# A nanobody at the surface of a bacterial DUF86 domain-containing protein

Target sequence: MKSKGLIRRERIIEYLDNIERQLKDIRSIPISSKDFFLNRENSIQIKAIKYSLACAIQDITRISAHIASTLSLWKVRESEAEAILALAEEGIITKEFAEKIKGMPSFRNRIIHDYLPNEFDAEKLYESLQDLDDFKEFSRFVLDWISKMD

Starting nanobody: EVQLVESGGGVVQPGGSLRLSCAASGFTFSSYIMYWYRQAAGIERELIASIGRSGSTGYVDSVKGRFTISRDNSENTMYLQMNSLRAEDTGLYYCARAKVSSVYVDYDDPANMDYWGQGTLVTVSS

In silico complex, binder last:
Amino acid sequence: MKSKGLIRRERIIEYLDNIERQLKDIRSIPISSKDFFLNRENSIQIKAIKYSLACAIQDITRISAHIASTLSLWKVRESEAEAILALAEEGIITKEFAEKIKGMPSFRNRIIHDYLPNEFDAEKLYESLQDLDDFKEFSRFVLDWISKMD
Amino acid sequence: EVQLVESGGGVVQPGGSLRLSCAASGFTFSSYIMYWYRQAAGIERELIASIGRSGSTGYVDSVKGRFTISRDNSENTMYLQMNSLRAEDTGLYYCARAKVSSVYVDYDDPANMDYWGQGTLVTVSS
């Protein structure tokens, strides 16, 4: 039987707060086109954006793994994408949303490489700035679910 | 009922030009990042160009400066303008859509594409 009483609510809220901090850091950097990511003069800002995206994704995976493993829906040998999908099985997030974001761990691994981005990496980084609300949506699902755990 | 239909392939001499089209139907075209792949004989499909929802583009180094990807969301069509064609550009050209309308797809892995066109053949011969 699954036990919601073992969910570490305070730790989850800490991760959600960190997601918000990382999003604020990203939004503080004005970016008007993909070319920002191809310009070596922006190297420090590009590293900051990559780091903040990676941290926010890590927080999503940590929350997903904690909830899914505590509810016996996932084991650590399974992929991080499977942990995200497990949240949809439990009705914490929608199936459509889980499918949208399950690729975040792979995206994180790709963007962490510290050499100069190629055209596809730059395009993907720029496009990811169009999806920052996905992080807020994840947080909303989790907070709603926690609020109903009485 | 998702369909992707490529057209515009043909035979051209080195240095020539071709324009490929990918007509899309059965989904909200404007919500997806779209991709061009090519496959030379005996080789796995390789990504050559992408175009994002914002119109932002990406190219593999071997085609950058020669190929231009574009999209017309009102006509649900993606294009690939190929200039200064070389013999190594010979192959089947496919348009592809990712499994989800998401930036988080690993774009190097064709297994992450759920719909492909039939391909259009480009032959660059002297």
């Amino acid at each position: 039987m699954k036990s919601k009483g073992l969910i570490r609510r305070e730790r989850i809220i800490e991760y959600l707060d960190n997601i918000e901090r990382q999003l604020k850091d990203i939004r503080s950097i004005p970016i008007s086109s993909k070319d920002f990511f191809l310009n070596r003069e922006n190297s420090i800002q590009i590293k900051a954006i990559k780091y903040s995206l990676a941290c926010a994704i890590q927080d999503i995976t940590r929350i997903s793994a904690h909830i899914a493993s505590t509810l016996s829906l996932w084991k650590v040998r399974e992929s991080e994408a499977e942990a995200i999908l497990a949240l949809a099985e439990e009705g914490i997030i929608t199936k459509e949303f889980a499918e949208k974001i399950k690729g975040m761990p792979s995206f994180r691994n790709r963007i962490i490489h510290d050499y100069l981005p190629n055209e596809f990496d730059a395009e993907k980084l720029y496009e990811s700035l169009q999806d920052l609300d996905d992080f807020k949506e994840f947080s909303r699902f989790v907070l709603d679910w926690i609020s109903k755990m009485d | 009922e998702v369909q992707l239909v490529e057209s515009g392939g043909g035979v051209v001499q080195p240095g020539g030009s071709l324009r490929l089209s990918c007509a899309a139907s059965g989904f909200t075209f404007s919500s997806y990042i779209m991709y061009w792949y090519r496959q030379a004989a005996g080789i796995e499909r390789e990504l050559i160009a992408s175009i994002g929802r914002s119109g932002s583009t990406g190219y593999v180094d071997s085609v950058k400066g020669r190929f231009t990807i574009s999209r017309d969301n009102s006509e649900n069509t993606m294009y690939l303008q190929m200039n200064s064609l070389r013999a190594e550009d010979t192959g089947l050209y496919y348009c592809a859509r990712a499994k989800v309308s998401s930036v988080y797809v690993d774009y190097d892995d064709p297994a992450n594409m759920d719909y492909w066109g039939q391909g259009t053949l480009v032959t660059v011969s002297s």

The site is mostly helical. The binder's CDR2 loop meets target F120 and the acidic E123, E127 and D131, while CDR3 reaches target M104, F107, R110 and K124. Numbering is sequential along each chain and follows no antibody scheme. All structures here are computed, so every effect on binding is a prediction rather than a measurement.

## CDR2 and the CDR3 tyrosines

Should the mutant with S54T, G58S and D106A bind worse than the starting nanobody?

Prediction: No, it should bind better. T54 keeps its hydrogen bonds to target E127 and adds packing against target Y126, E127 and Q130. S58 hydrogen-bonds to target E123 and the E119 backbone, which glycine only grazed. These gains may outweigh the lost salt bridge from D106 to target R110. All three changes carry forward.

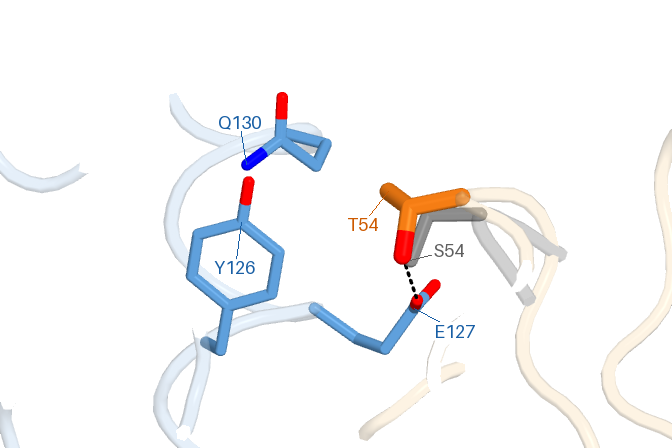
S54T beside target Y126, E127 and Q130, with the old side chain gray, the new one orange and target residues blue. These views use one predicted model apiece and draw its polar contacts as dashes; the text counts only contacts that most of the models share.

How do Y104F, A106I and Y107F affect binding strength?

Prediction: It falls sharply, and the binder cannot be placed reliably. Y104 had hydrogen-bonded to target D134, and Y107 to target N118 and D121. Phenylalanine lacks the tyrosine hydroxyl, which may contribute.

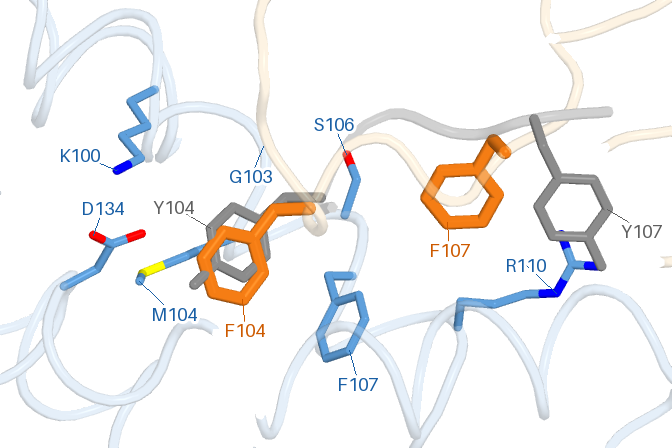
Y104F and Y107F near target M104, F107, R110 and D134.

Is the mutant with T54S, V100P and Y104F a stronger binder?

Prediction: No, it is weaker than the best design so far. S54 only skims target Y126, E127 and Q130, and P100 loses contact with target E99. F104 still lies against target M104 and F107, but without the hydrogen bond to target D134.

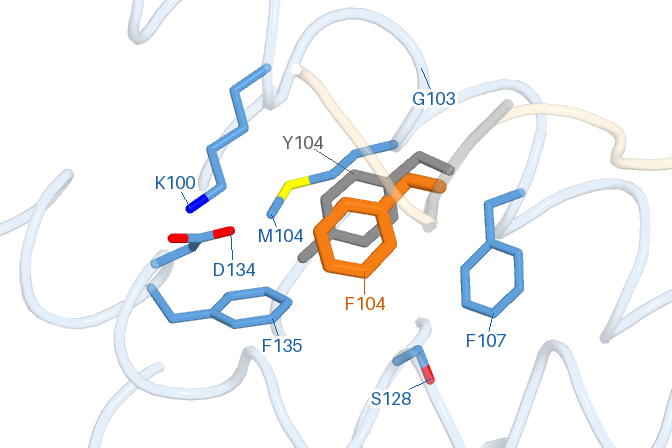
Y104F among target M104, F107, S128 and D134.

Suppose S50Y, Y59H and V105Y are introduced. What happens to binding?

Prediction: It probably weakens greatly. Y50 stays against target F120, but binder positions 50, 52 and 58 all lose hydrogen bonds to target E123, perhaps through crowding. H59 loses the backbone bond to target E119. A new contact between Y105 and target K102 does not appear to compensate.

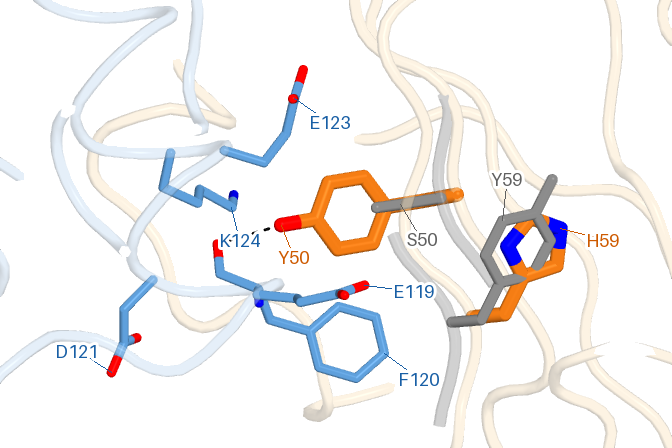
S50Y and Y59H beside target E119, F120 and E123.

Should G52F, S58G, S102R and Y104F together make binding worse?

Prediction: Yes, far worse, with no dependable model of the complex. G52 had held its backbone against target E123, where a phenyl ring may not fit. The hydroxyls of binder S58 and Y104 also disappear, so the cause is uncertain.

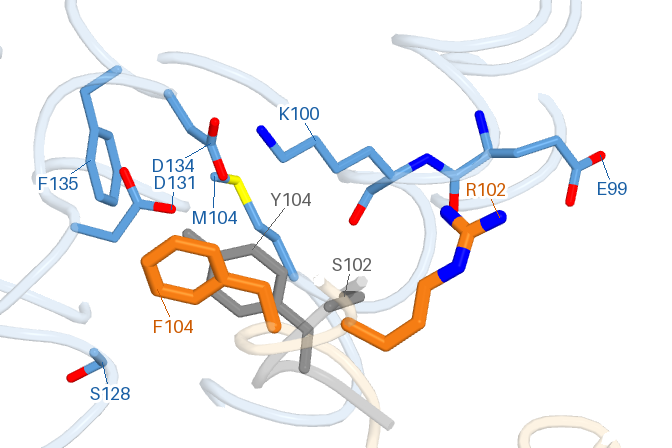
Y104F and S102R near target E99, K100, M104 and D134.

## Around target E127 and K124

What is the impact of S50L, R53K, Y59N and S101E?

Prediction: Binding strength decreases. R53 had formed salt bridges with target E127 and D131, whereas lysine, with its smaller charged group, keeps only the latter. L50 touches target E123 without serine's hydrogen bond, and N59 loses the backbone bond to target E119. E101 remains peripheral.

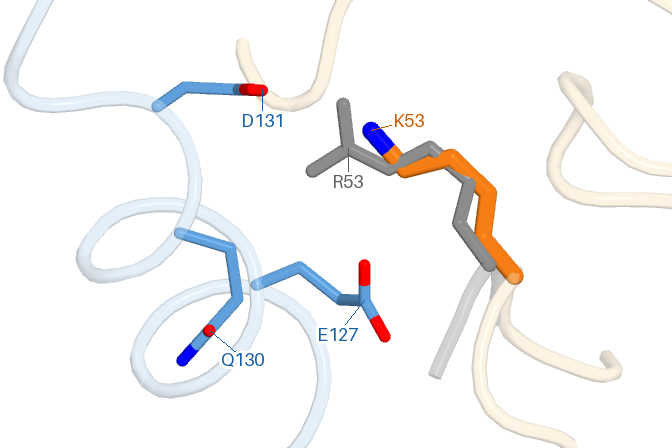
R53K beside target E127, Q130 and D131.

Do I33A, T54V and Y107R make a stronger binder?

Prediction: No, a much weaker one. A33 and V54 both lose contact with target E127, and R53 loses its salt bridge there. R107 merely brushes target R110, giving up tyrosine's place against target F120, D121 and K124. Nearby positive charges may repel it.

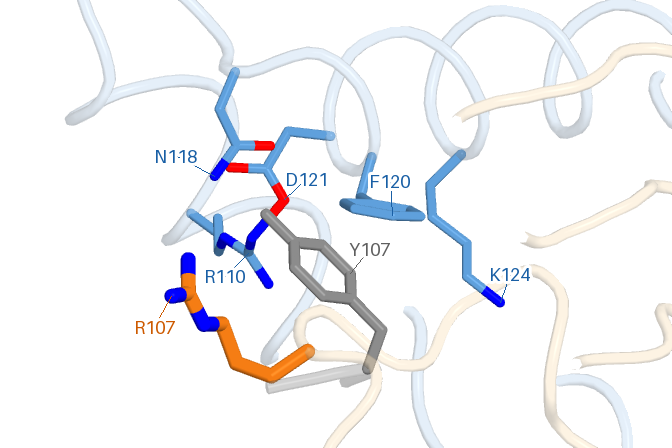
Y107R among target R110, N118, F120, D121 and K124.

What happens if the binder takes on S58G, S102Y and Y107N?

Prediction: Binding probably drops steeply. G58 loses the hydrogen bonds to target E119 and E123, and Y102 loses the one to the target K100 backbone. N107, though polar, reproduces neither the packing nor the hydrogen bonds of the larger tyrosine.

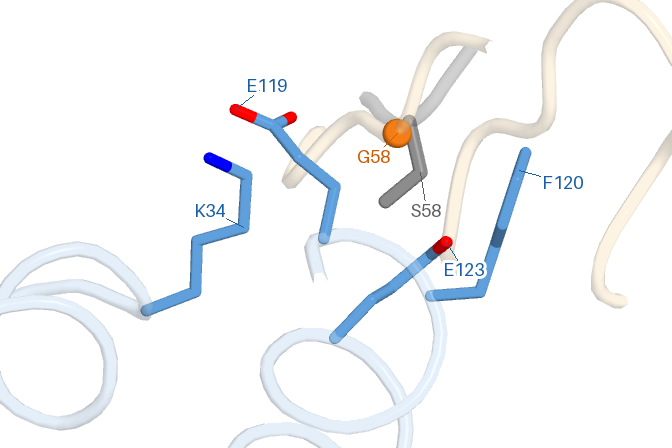
S58G near target K34, E119, F120 and E123.

Should the mutant with Y35D, R53Y and Y59R bind worse than the best design so far?

Prediction: Yes, much worse, and its position on the target is uncertain. Y35 had hydrogen-bonded to target K124, and R53 had paired with target E127 and D131. A neutral tyrosine cannot supply those salt bridges, which is one plausible cause.

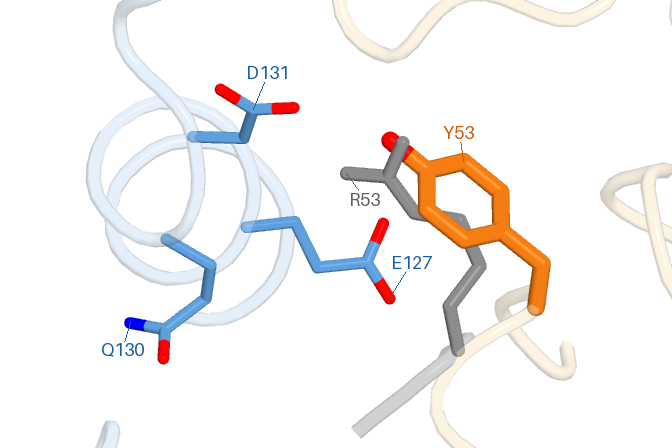
R53Y beside target E127, Q130 and D131.

What do S50W, Y59M and V103K do to binding strength?

Prediction: It decreases greatly, and no trustworthy arrangement emerges. Tryptophan may be too large for serine's place by target F120 and E123. Lysine brings a long, charged chain to where compact V103 rested against target E127 and S128.

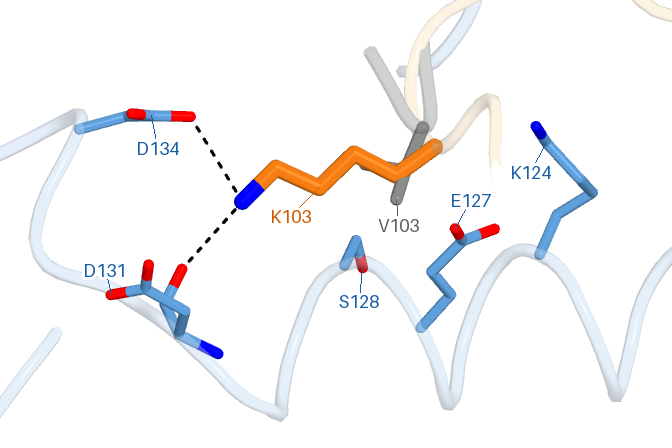
V103K near target K124, E127, S128 and D131.

## The patch around target F120

Is the mutant with I51V, S58D and Y107N stronger?

Prediction: No, it is far weaker, and the binder shifts. D58 touches target F120 but loses serine's hydrogen bonds, possibly repelled by target E119 and E123. Neither V51 nor N107 holds a steady contact, and binder L47 and S50 come away from target F120.

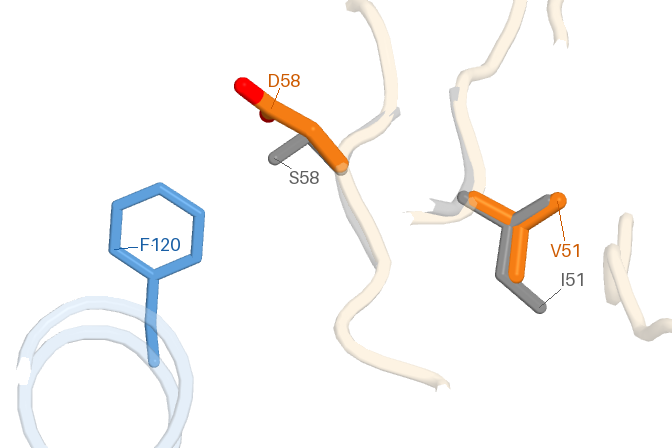
S58D and I51V near target F120, with the old binder overlaid on the new pose.

Suppose the changes are S58T, S101F and A106L. How does binding respond?

Prediction: It likely weakens a great deal. F101 and L106 gain packing against target K100 and R110, respectively. However, T58 loses the hydrogen bonds to target E119 and E123 despite keeping a hydroxyl, and T54 releases target E127. The added hydrophobic contact seems a poor trade for these polar bonds.

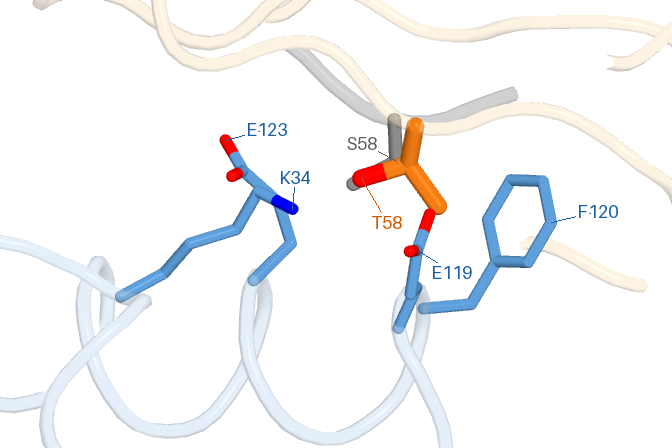
S58T beside target K34, E119, F120 and E123.

## Along CDR3 and back to CDR2

Should F29I, T57P, V103P and D109N weaken binding?

Prediction: No, they should improve it. P103 keeps valine's contacts and also reaches target D131, while the P57 backbone hydrogen-bonds to target K34. Binder S56 gains bonds to target K34 and E123, as S50 and G52 lose theirs to the latter. I29 and N109 make no lasting contact. The prolines may steady their loops, though neither is tested alone. All four changes carry forward.

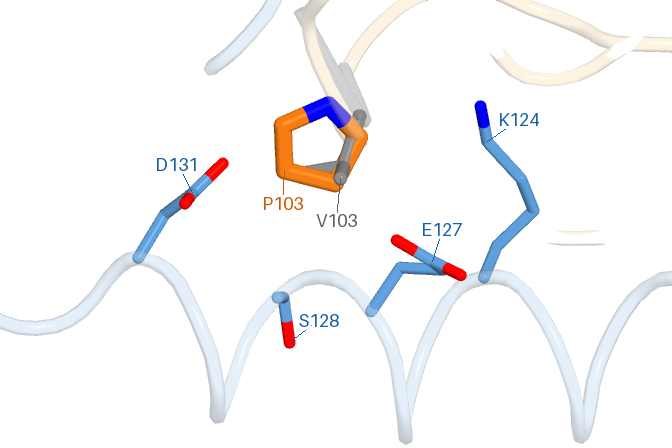
V103P among target K124, E127, S128 and D131.

What effect do D108V, P110D and M113N have?

Prediction: Binding strength falls far below that of the best design so far. V108 cannot keep aspartate's salt bridge to target R110, and P103 and Y107 lose hydrogen bonds to target K124 and N118, respectively. Binder positions 110 and 113 have no steady target contact but may influence loop shape.

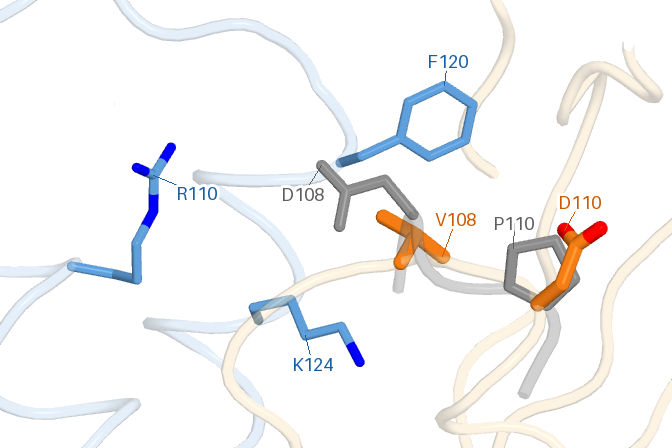
D108V and P110D near target R110, F120 and K124.

Does the mutant with S50I, A98P and N112S bind more strongly?

Prediction: Yes, it is stronger. I50 rests against target F120 as serine did, while P98 and S112 stay off the interface, so the contacts do not explain the gain. Isoleucine may suit the aromatic ring better, especially as S50 no longer bonds to target E123. All three changes carry forward.

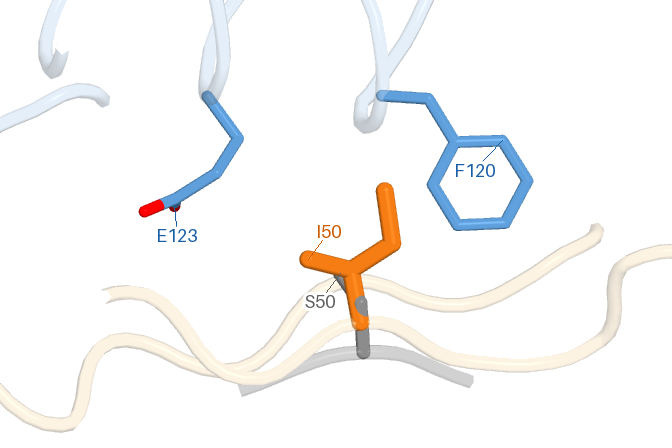
S50I beside target F120 and E123.

If G52S, P103V and V105A are introduced, what becomes of binding?

Prediction: It probably weakens severely. S52 gains a hydrogen bond to target E127, but neighboring R53 loses its hydrogen bonds and packing there, suggesting competition for space. V103 no longer reaches target D131, and A105 loses the backbone bond to target K124.

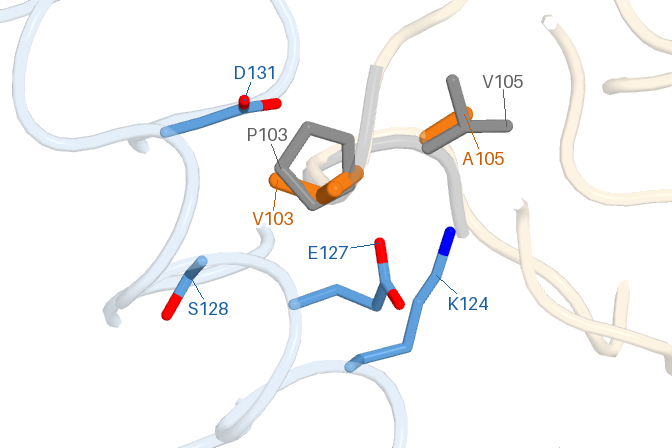
P103V and V105A near target K124, E127, S128 and D131.

## The whole interface

The best design overall combines F29I, S50I, S54T, T57P, G58S, A98P, V103P, D106A, D109N and N112S. It is predicted to bind far better than the starting nanobody, with a confidently modeled interface.

Final sequence: EVQLVESGGGVVQPGGSLRLSCAASGFTISSYIMYWYRQAAGIERELIAIIGRTGSPSYVDSVKGRFTISRDNSENTMYLQMNSLRAEDTGLYYCARPKVSSPYVAYDNPASMDYWGQGTLVTVSS

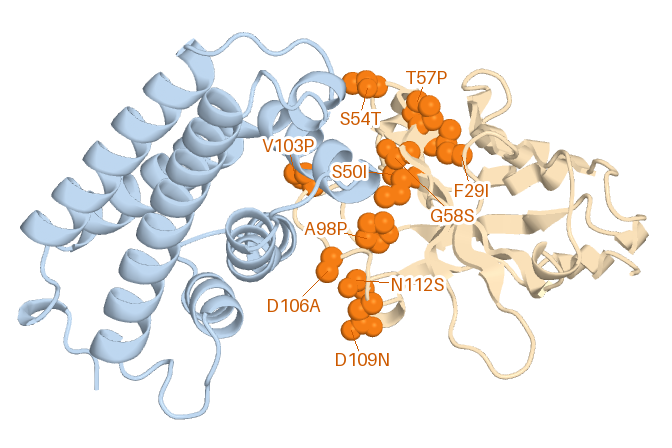
The final complex, with the target pale blue, the binder pale orange and side chains that differ from the start as orange spheres.

What does this target want from a binder?

Because the changes come in groups, preferences at single positions are inferences. In CDR2, the predictions favor arginine at 53 for target E127 and D131, and a small serine at 58 for hydrogen bonding near target E123. Isoleucine at 50 joins binder L47 and V60 around target F120.

In CDR3, they favor tyrosines at 104 and 107, which combine ring packing with hydrogen bonds to target D134 and D121, respectively, and aspartate at 108 opposite target R110. Proline appears to suit binder positions 57 and 103.

The predictions disfavor mutants that put aromatic bulk at 50 or 52, replace R53 or S58, strip the hydroxyls from Y104 or Y107, or remove the charge at 108.